Biochemist: The target is an ASCH domain-containing protein from Clostridium septicum.

Its sequence is: MVHIMKLNEREFENILFNNKILEVRLNDKKRRNIKPGDKIVFHKKNIILETIKVKVIRTYEFRTFNDVYSNFQSKLFGYPEKDKKQMLDLIYSIYTTKEEMYNGVKVIKFYII

The starting nanobody is: QVQLQESGGGLVQAGGSLRLSCTTSGLSDDDYIMSWFRQAPGEEREFVGAIILIVDSTDYADSVKGRFTISRDNAKNTFYLQMNSLKTEDTAVYYCAAVRPPTKENRRPTFYWGQGTQVTVSS

Backbone model:
Amino acid sequence: MVHIMKLNEREFENILFNNKILEVRLNDKKRRNIKPGDKIVFHKKNIILETIKVKVIRTYEFRTFNDVYSNFQSKLFGYPEKDKKQMLDLIYSIYTTKEEMYNGVKVIKFYII
Amino acid sequence: QVQLQESGGGLVQAGGSLRLSCTTSGLSDDDYIMSWFRQAPGEEREFVGAIILIVDSTDYADSVKGRFTISRDNAKNTFYLQMNSLKTEDTAVYYCAAVRPPTKENRRPTFYWGQGTQVTVSS
């Protein structure tokens, strides 16, 4: 199955140039359908012409983003310079704790194809 | 080798419609993004719309959204731009482009351009 997902510019560039191999999202209905072996087309939020096709290696589910960043180094998300606190500050600028509580979180491991 | 040729340009009155064609060769798979750009005299080339072939997903510039539609005919290796409710500000040379996205081996996109077709919208 092929999924389409938007990324902001920095996350998109991290896949190409900062060795990002993990993406973290709320585990909403759409994300629950993503399985190992599936493909994802990421594109920049404002620019449909910039895309990257990846293959899903594995997925992980956690209750919280804190659990995610306790289990994975920030460099795998494309941020070798950030510590756990900085990663949490970043992700909570995007998602609320209520959304986290309702959905849980999903980590998607992938590679560029 | 990827090659693109636009056709279907011409003179049309405001409020009218026109369909542009982009005939392609050398697209060996569905990993391309097909797009339309336009350039008015003295202006930069601007994005009009695109289709990501592998997921059949389209997007358009705000200035044309709701009036322009991209479609394709795989049997004819042809992409179309249907332009409705045309305005004088739509007057431009329209270009078809194919974009090869980054791959594992080449982390930079590659653009292929057609030669362009003139669209003139008179009041």

Structural biologist: Every structure and effect discussed here is predicted by computer, not measured.

Biochemist: The first change is p.Val99Gly in the nanobody's CDR3, where valine grazes target Leu49. What happens?

Structural biologist: The calculation strongly disfavors it, so the starting design remains the running best. No reliable binding pose emerges. Glycine may uncover Leu49 or make the loop too flexible.

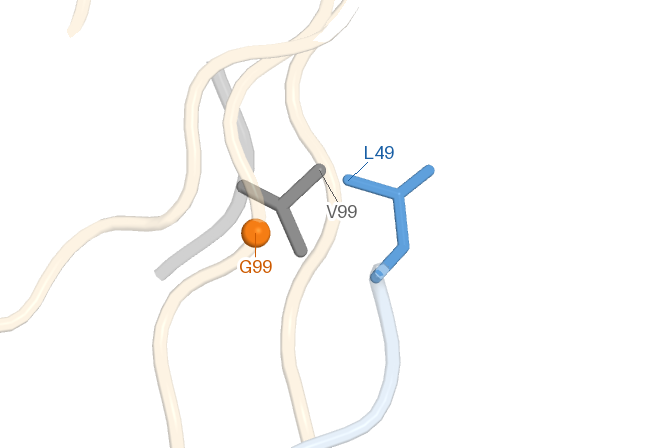
The p.Val99Gly change beside target Leu49, with the old side chain gray, the new orange and target residues blue. The close-ups each come from a single predicted structure, whose polar contacts are dashed; only those that persist from model to model count as bonds in the text.

Biochemist: And p.Pro101Leu? That CDR3 proline just reaches target Thr51.

Structural biologist: It is favored and becomes the running best. Leucine rests against Thr51, probably thanks to its longer nonpolar side chain. Binder Ile33 loses Thr51, while binder Arg107 gains a hydrogen bond to the backbone of target Ile15.

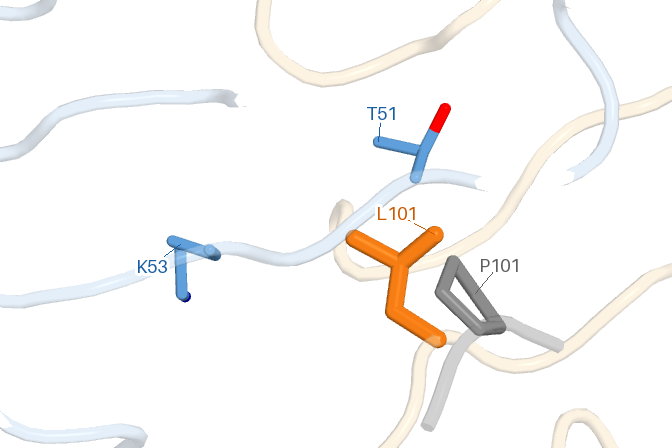
The p.Pro101Leu change with target Thr51 and Lys53.

Biochemist: What if that leucine against target Thr51 becomes glutamine, p.Leu101Gln?

Structural biologist: That is heavily disfavored, and leucine stays. The binder cannot be placed with confidence. Glutamine has comparable reach but is polar, suggesting that nonpolar character matters here.

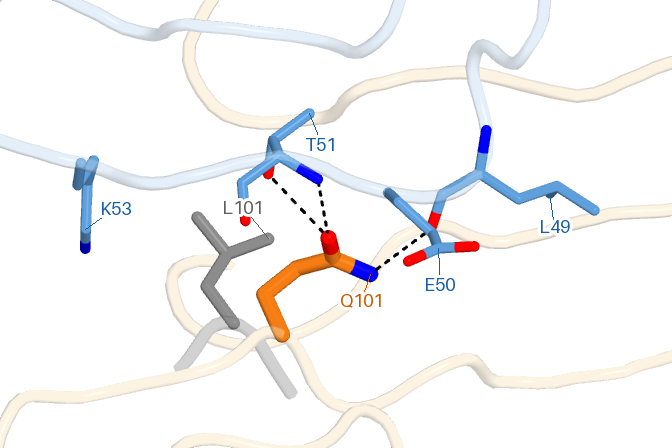
The p.Leu101Gln change with target Leu49, Glu50, Thr51 and Lys53.

Biochemist: Next is p.Ser35Ile/p.Arg107Asp. Ser35 in CDR1 brushes target Leu49. Arg107 in CDR3 hydrogen-bonds to the target backbone at Ile15 and Leu16, and lies against Leu16 and Ile112.

Structural biologist: The pair is strongly disfavored and dropped. No dependable complex is predicted. Isoleucine might crowd its site, or the short, acidic aspartate might forfeit arginine's bonds, but this design cannot separate the two.

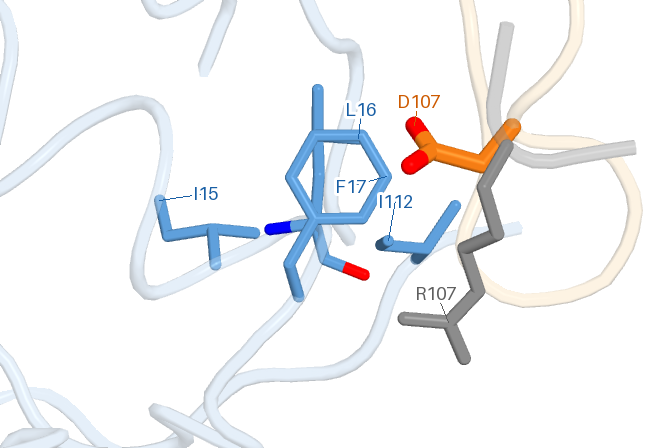
The p.Arg107Asp change, overlaid on the earlier pose, with target Ile15, Leu16, Phe17 and Ile112.

Biochemist: In CDR2, Ser57 skims target Ile48. How does p.Ser57Leu fare?

Structural biologist: The calculation favors it, and it joins the running best. Leucine lightly touches target Ile4, His43 and Ile48. It may extend the nonpolar surface, though such faint contacts explain little.

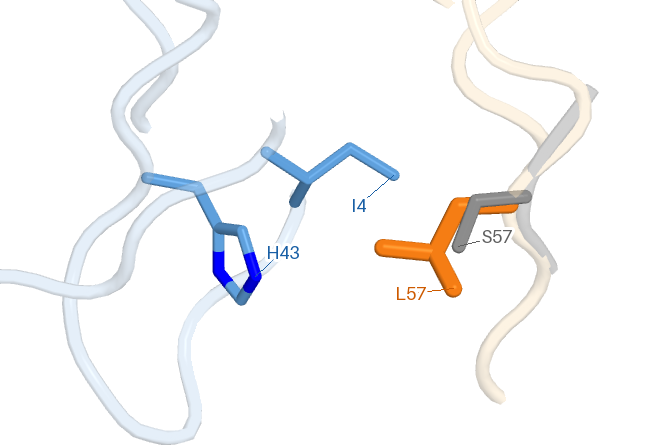
The p.Ser57Leu change with target Ile4 and His43.

Biochemist: What about p.Pro102Leu, where the CDR3 proline sits against target Leu16?

Structural biologist: This one is favored and carried forward. Leucine contacts target Phe12, Leu16 and Glu50, and forms a backbone-to-backbone hydrogen bond with Thr51. Both features plausibly help, and unlike proline, leucine has a backbone NH to donate.

Binder Leu57 also settles onto target Ile4. Binder Lys104 trades a backbone bond with target Ile113 for a hydrogen bond to Asn19 and contact with Ile112, while binder Arg107 lets go of target Ile15 and Ile112.

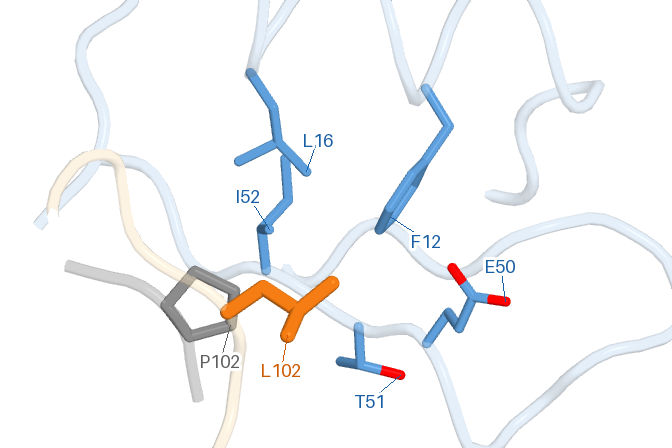
The p.Pro102Leu change with target Phe12, Leu16, Glu50, Thr51 and Ile52.

Biochemist: Asp31 in CDR1 forms a salt bridge with target Lys53. What does p.Asp31Asn do?

Structural biologist: The calculation has no real preference, so aspartate stays. Asparagine hydrogen-bonds to Lys53, apparently an adequate substitute for the charge pair.

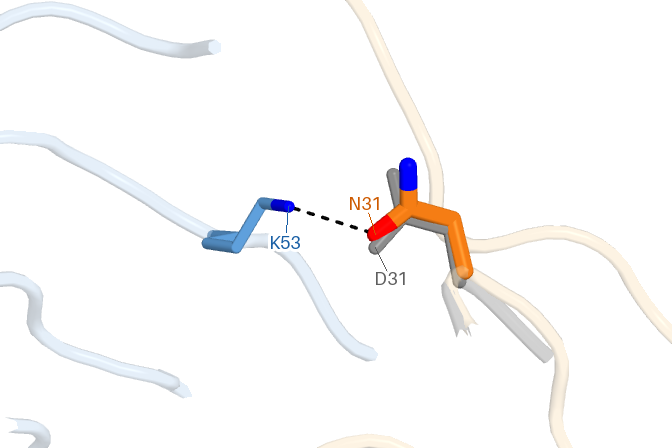
The p.Asp31Asn change with target Lys53.

Biochemist: And p.Leu102Glu? The leucine touches target Phe12, Leu16 and Glu50, with that backbone bond to Thr51.

Structural biologist: It is disfavored by a wide margin and discarded. Glutamate merely lies against Thr51, without the bond or the other contacts, and CDR2 contacts shift too. A carboxylate probably suits neither the hydrophobic Phe12 and Leu16 nor the acidic Glu50.

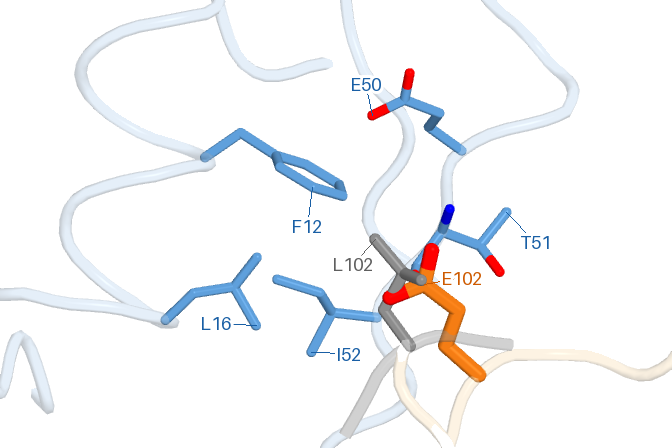
The p.Leu102Glu change with target Phe12, Leu16, Glu50, Thr51 and Ile52.

Biochemist: Asp59 in CDR2 leans on target Ile48. How about p.Asp59Asn?

Structural biologist: It comes out about even and is not adopted. The similarly shaped asparagine keeps that contact, so the charge seems unimportant.

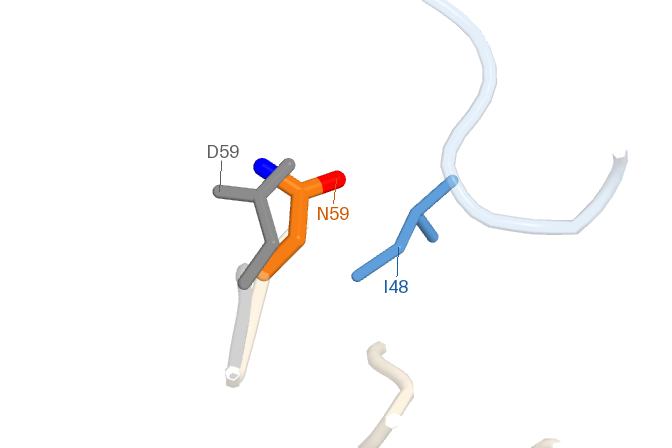
The p.Asp59Asn change with target Ile48.

Biochemist: Then p.Ile33Ala, at a CDR1 residue resting on target Leu49?

Structural biologist: The calculation disfavors it, so isoleucine remains. Alanine hardly reaches Leu49. Binder Ser35 and Ala50 now meet that leucine, and the backbone of binder Asp30 bonds to target Lys53, but binder Ile54, Val55 and Pro109 lose target Lys53, Val41 and Glu50, respectively. The rearrangement apparently cannot replace isoleucine's bulk.

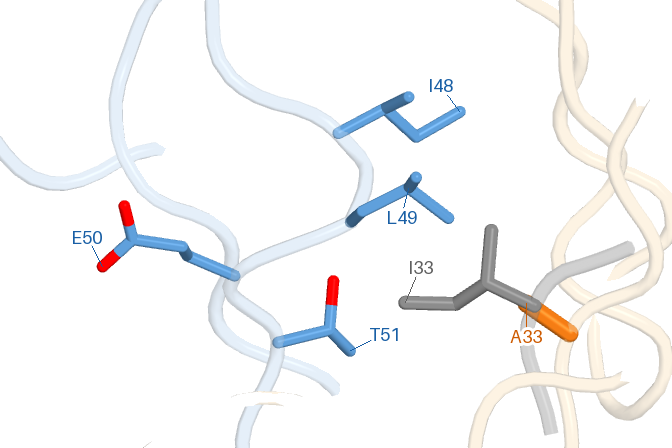
The p.Ile33Ala change with target Ile48, Leu49, Glu50 and Thr51.

Biochemist: Binder Arg107 now lies against target Phe17. What of p.Arg107Lys?

Structural biologist: It is neither favored nor disfavored, and arginine stays. Lysine contacts target Leu16 and Phe17, its long hydrocarbon stem presumably serving much as arginine's does.

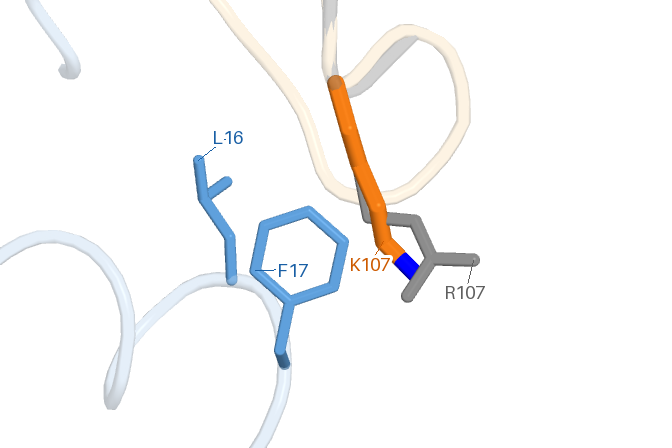
The p.Arg107Lys change with target Leu16 and Phe17.

Biochemist: Consider p.Ile52Leu/p.Ile54Asn in CDR2. Binder Ile52 contacts target Ile48 and Thr51, and binder Ile54 contacts target Lys53.

Structural biologist: That design is disfavored and set aside. Leu52 moves to target Val41, which binder Val55 loses, and Asn54 has no consistent partner. Either altered branching at 52 or polarity at 54 could be responsible.

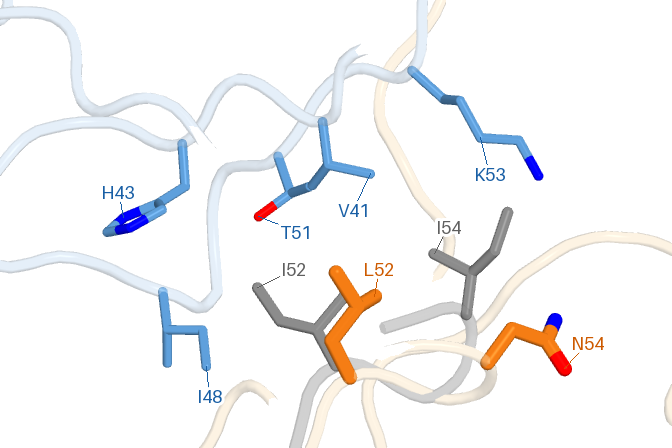
The p.Ile52Leu/p.Ile54Asn changes with target Val41, His43, Ile48, Thr51 and Lys53.

Biochemist: What about p.Ser35Asp, at the serine brushing target Leu49?

Structural biologist: The calculation strongly disfavors it, so serine is kept. No trustworthy pose results. Burying a charge beside a hydrophobic leucine is a likely cost.

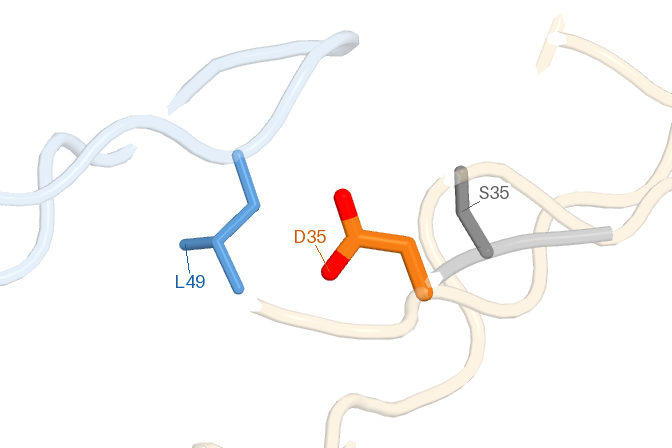
The p.Ser35Asp change with target Leu49.

Biochemist: And p.Ile52Val, at the binder isoleucine touching target Ile48 and Thr51?

Structural biologist: It is roughly a tie, leaving the running best unchanged. Valine holds Ile48 but loses Thr51, suggesting that the latter contact is dispensable here.

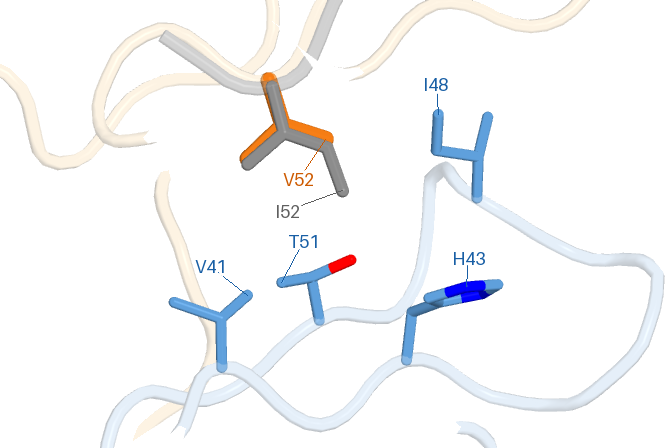
The p.Ile52Val change with target Val41, His43, Ile48 and Thr51.

Biochemist: Thr58 in CDR2 grazes target Ile48. How does p.Thr58Leu do?

Structural biologist: The calculation is essentially indifferent, and threonine stays. Leucine also only grazes Ile48, so its extra bulk probably finds little to cover.

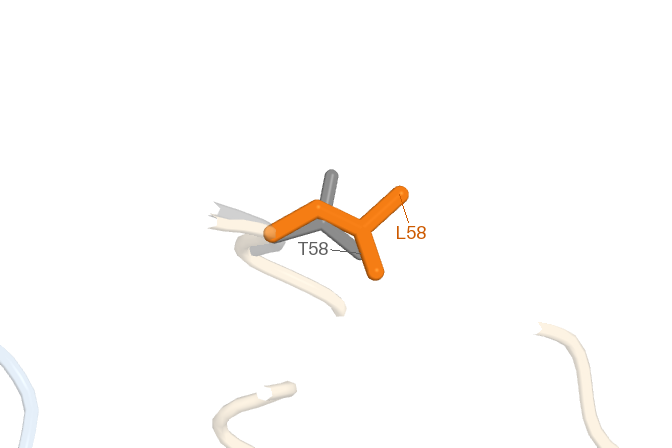
The p.Thr58Leu change, with no target residue near enough to draw.

Biochemist: Next is p.Val99His/p.Thr110Asn in CDR3. Valine lightly touches target Leu49, and threonine has no stable target contact.

Structural biologist: The pair is favored and enters the running best. His99 presses against Leu49 and hydrogen-bonds to its backbone, while binder Phe37 and Phe111 lose their packing with that leucine. Asn110 finds no steady partner. Histidine looks the likelier contributor, but neither change is assessed alone.

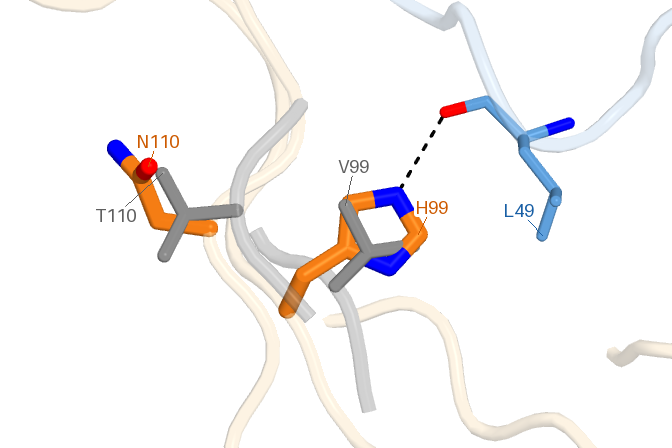
The p.Val99His/p.Thr110Asn changes with target Leu49.

Biochemist: What about p.Ile33Leu/p.Phe111Leu? Binder Ile33 rests on target Leu49, which Phe111 in CDR3 now just skims.

Structural biologist: It is heavily disfavored and not kept. Leu33 contacts target Ile48 and Leu49, Leu111 has no lasting contact, and binder Leu102 gains target Ile52. Those contacts do not explain so large a drop, and neither change can be singled out.

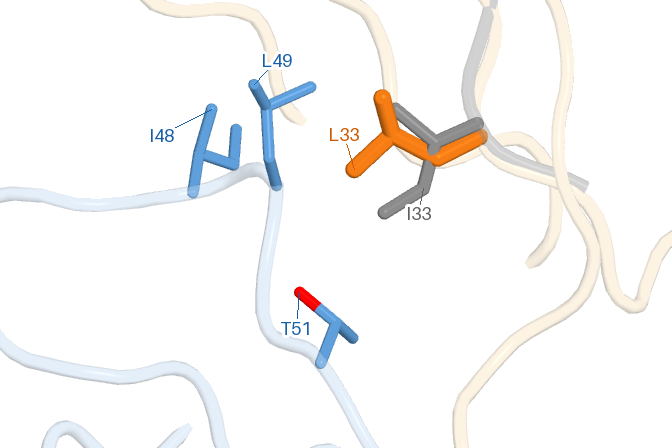
The p.Ile33Leu change with target Ile48, Leu49 and Thr51.

Biochemist: And p.Asp59Ala/p.Arg107Tyr? The aspartate meets target Ile48, and the arginine meets target Phe17.

Structural biologist: The calculation rates it about level, so the running best stands. Alanine retains Ile48, and tyrosine covers target Leu16 and Phe17. Neither contact appears to require a charge.

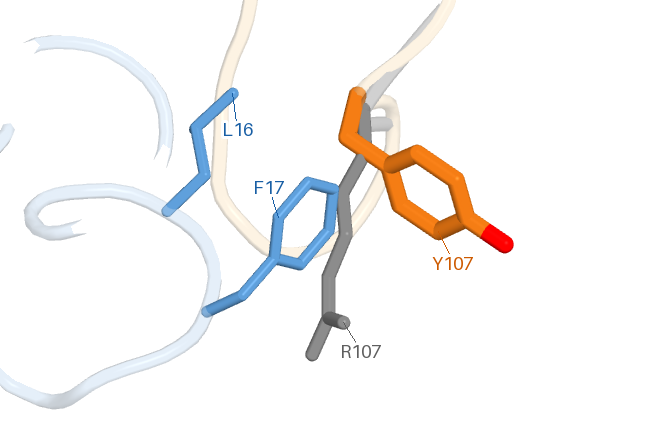
The p.Arg107Tyr change with target Leu16 and Phe17.

Biochemist: Which design is best overall?

Structural biologist: The one carrying p.Ser57Leu/p.Val99His/p.Pro101Leu/p.Pro102Leu/p.Thr110Asn. It is strongly favored over the start, and its interface is predicted with confidence.

Its sequence is: QVQLQESGGGLVQAGGSLRLSCTTSGLSDDDYIMSWFRQAPGEEREFVGAIILIVDLTDYADSVKGRFTISRDNAKNTFYLQMNSLKTEDTAVYYCAAHRLLTKENRRPNFYWGQGTQVTVSS

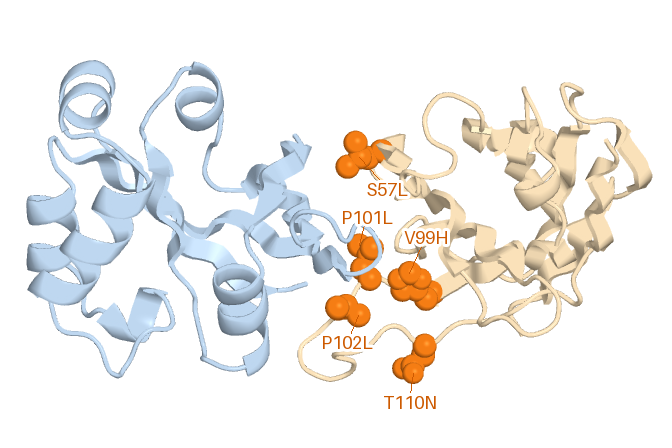
The final complex, with the target pale blue, the binder pale orange and side chains differing from the start as orange spheres.

Biochemist: So what does this target want from a binder?

Structural biologist: The predictions favor nonpolar cover over target Ile48, Leu49 and Thr51, supplemented by hydrogen bonds to the target backbone. In CDR3, that means leucine at 101 against Thr51, leucine at 102 against the target's helical Phe12 and Leu16, and histidine at 99 on Leu49, favored together with Asn110.

Binder Ile33 and framework Phe47 also cover Leu49. In CDR2, Ile52, Val55 and Leu57 spread across target Ile48 and the strand residues Val2, Ile4 and Val41, while binder Asp31 and Ile54 meet target Lys53.

The calculation tolerates asparagine at binder positions 31 or 59, valine at 52, leucine at 58, lysine at 107, and Ala59 paired with Tyr107. It argues against shrinking 33 or 99, polar glutamine at 101, and acidic side chains at 35 or 102. It also disfavors p.Ser35Ile/p.Arg107Asp, p.Ile52Leu/p.Ile54Asn and p.Ile33Leu/p.Phe111Leu, the last a reminder that staying hydrophobic is not always enough.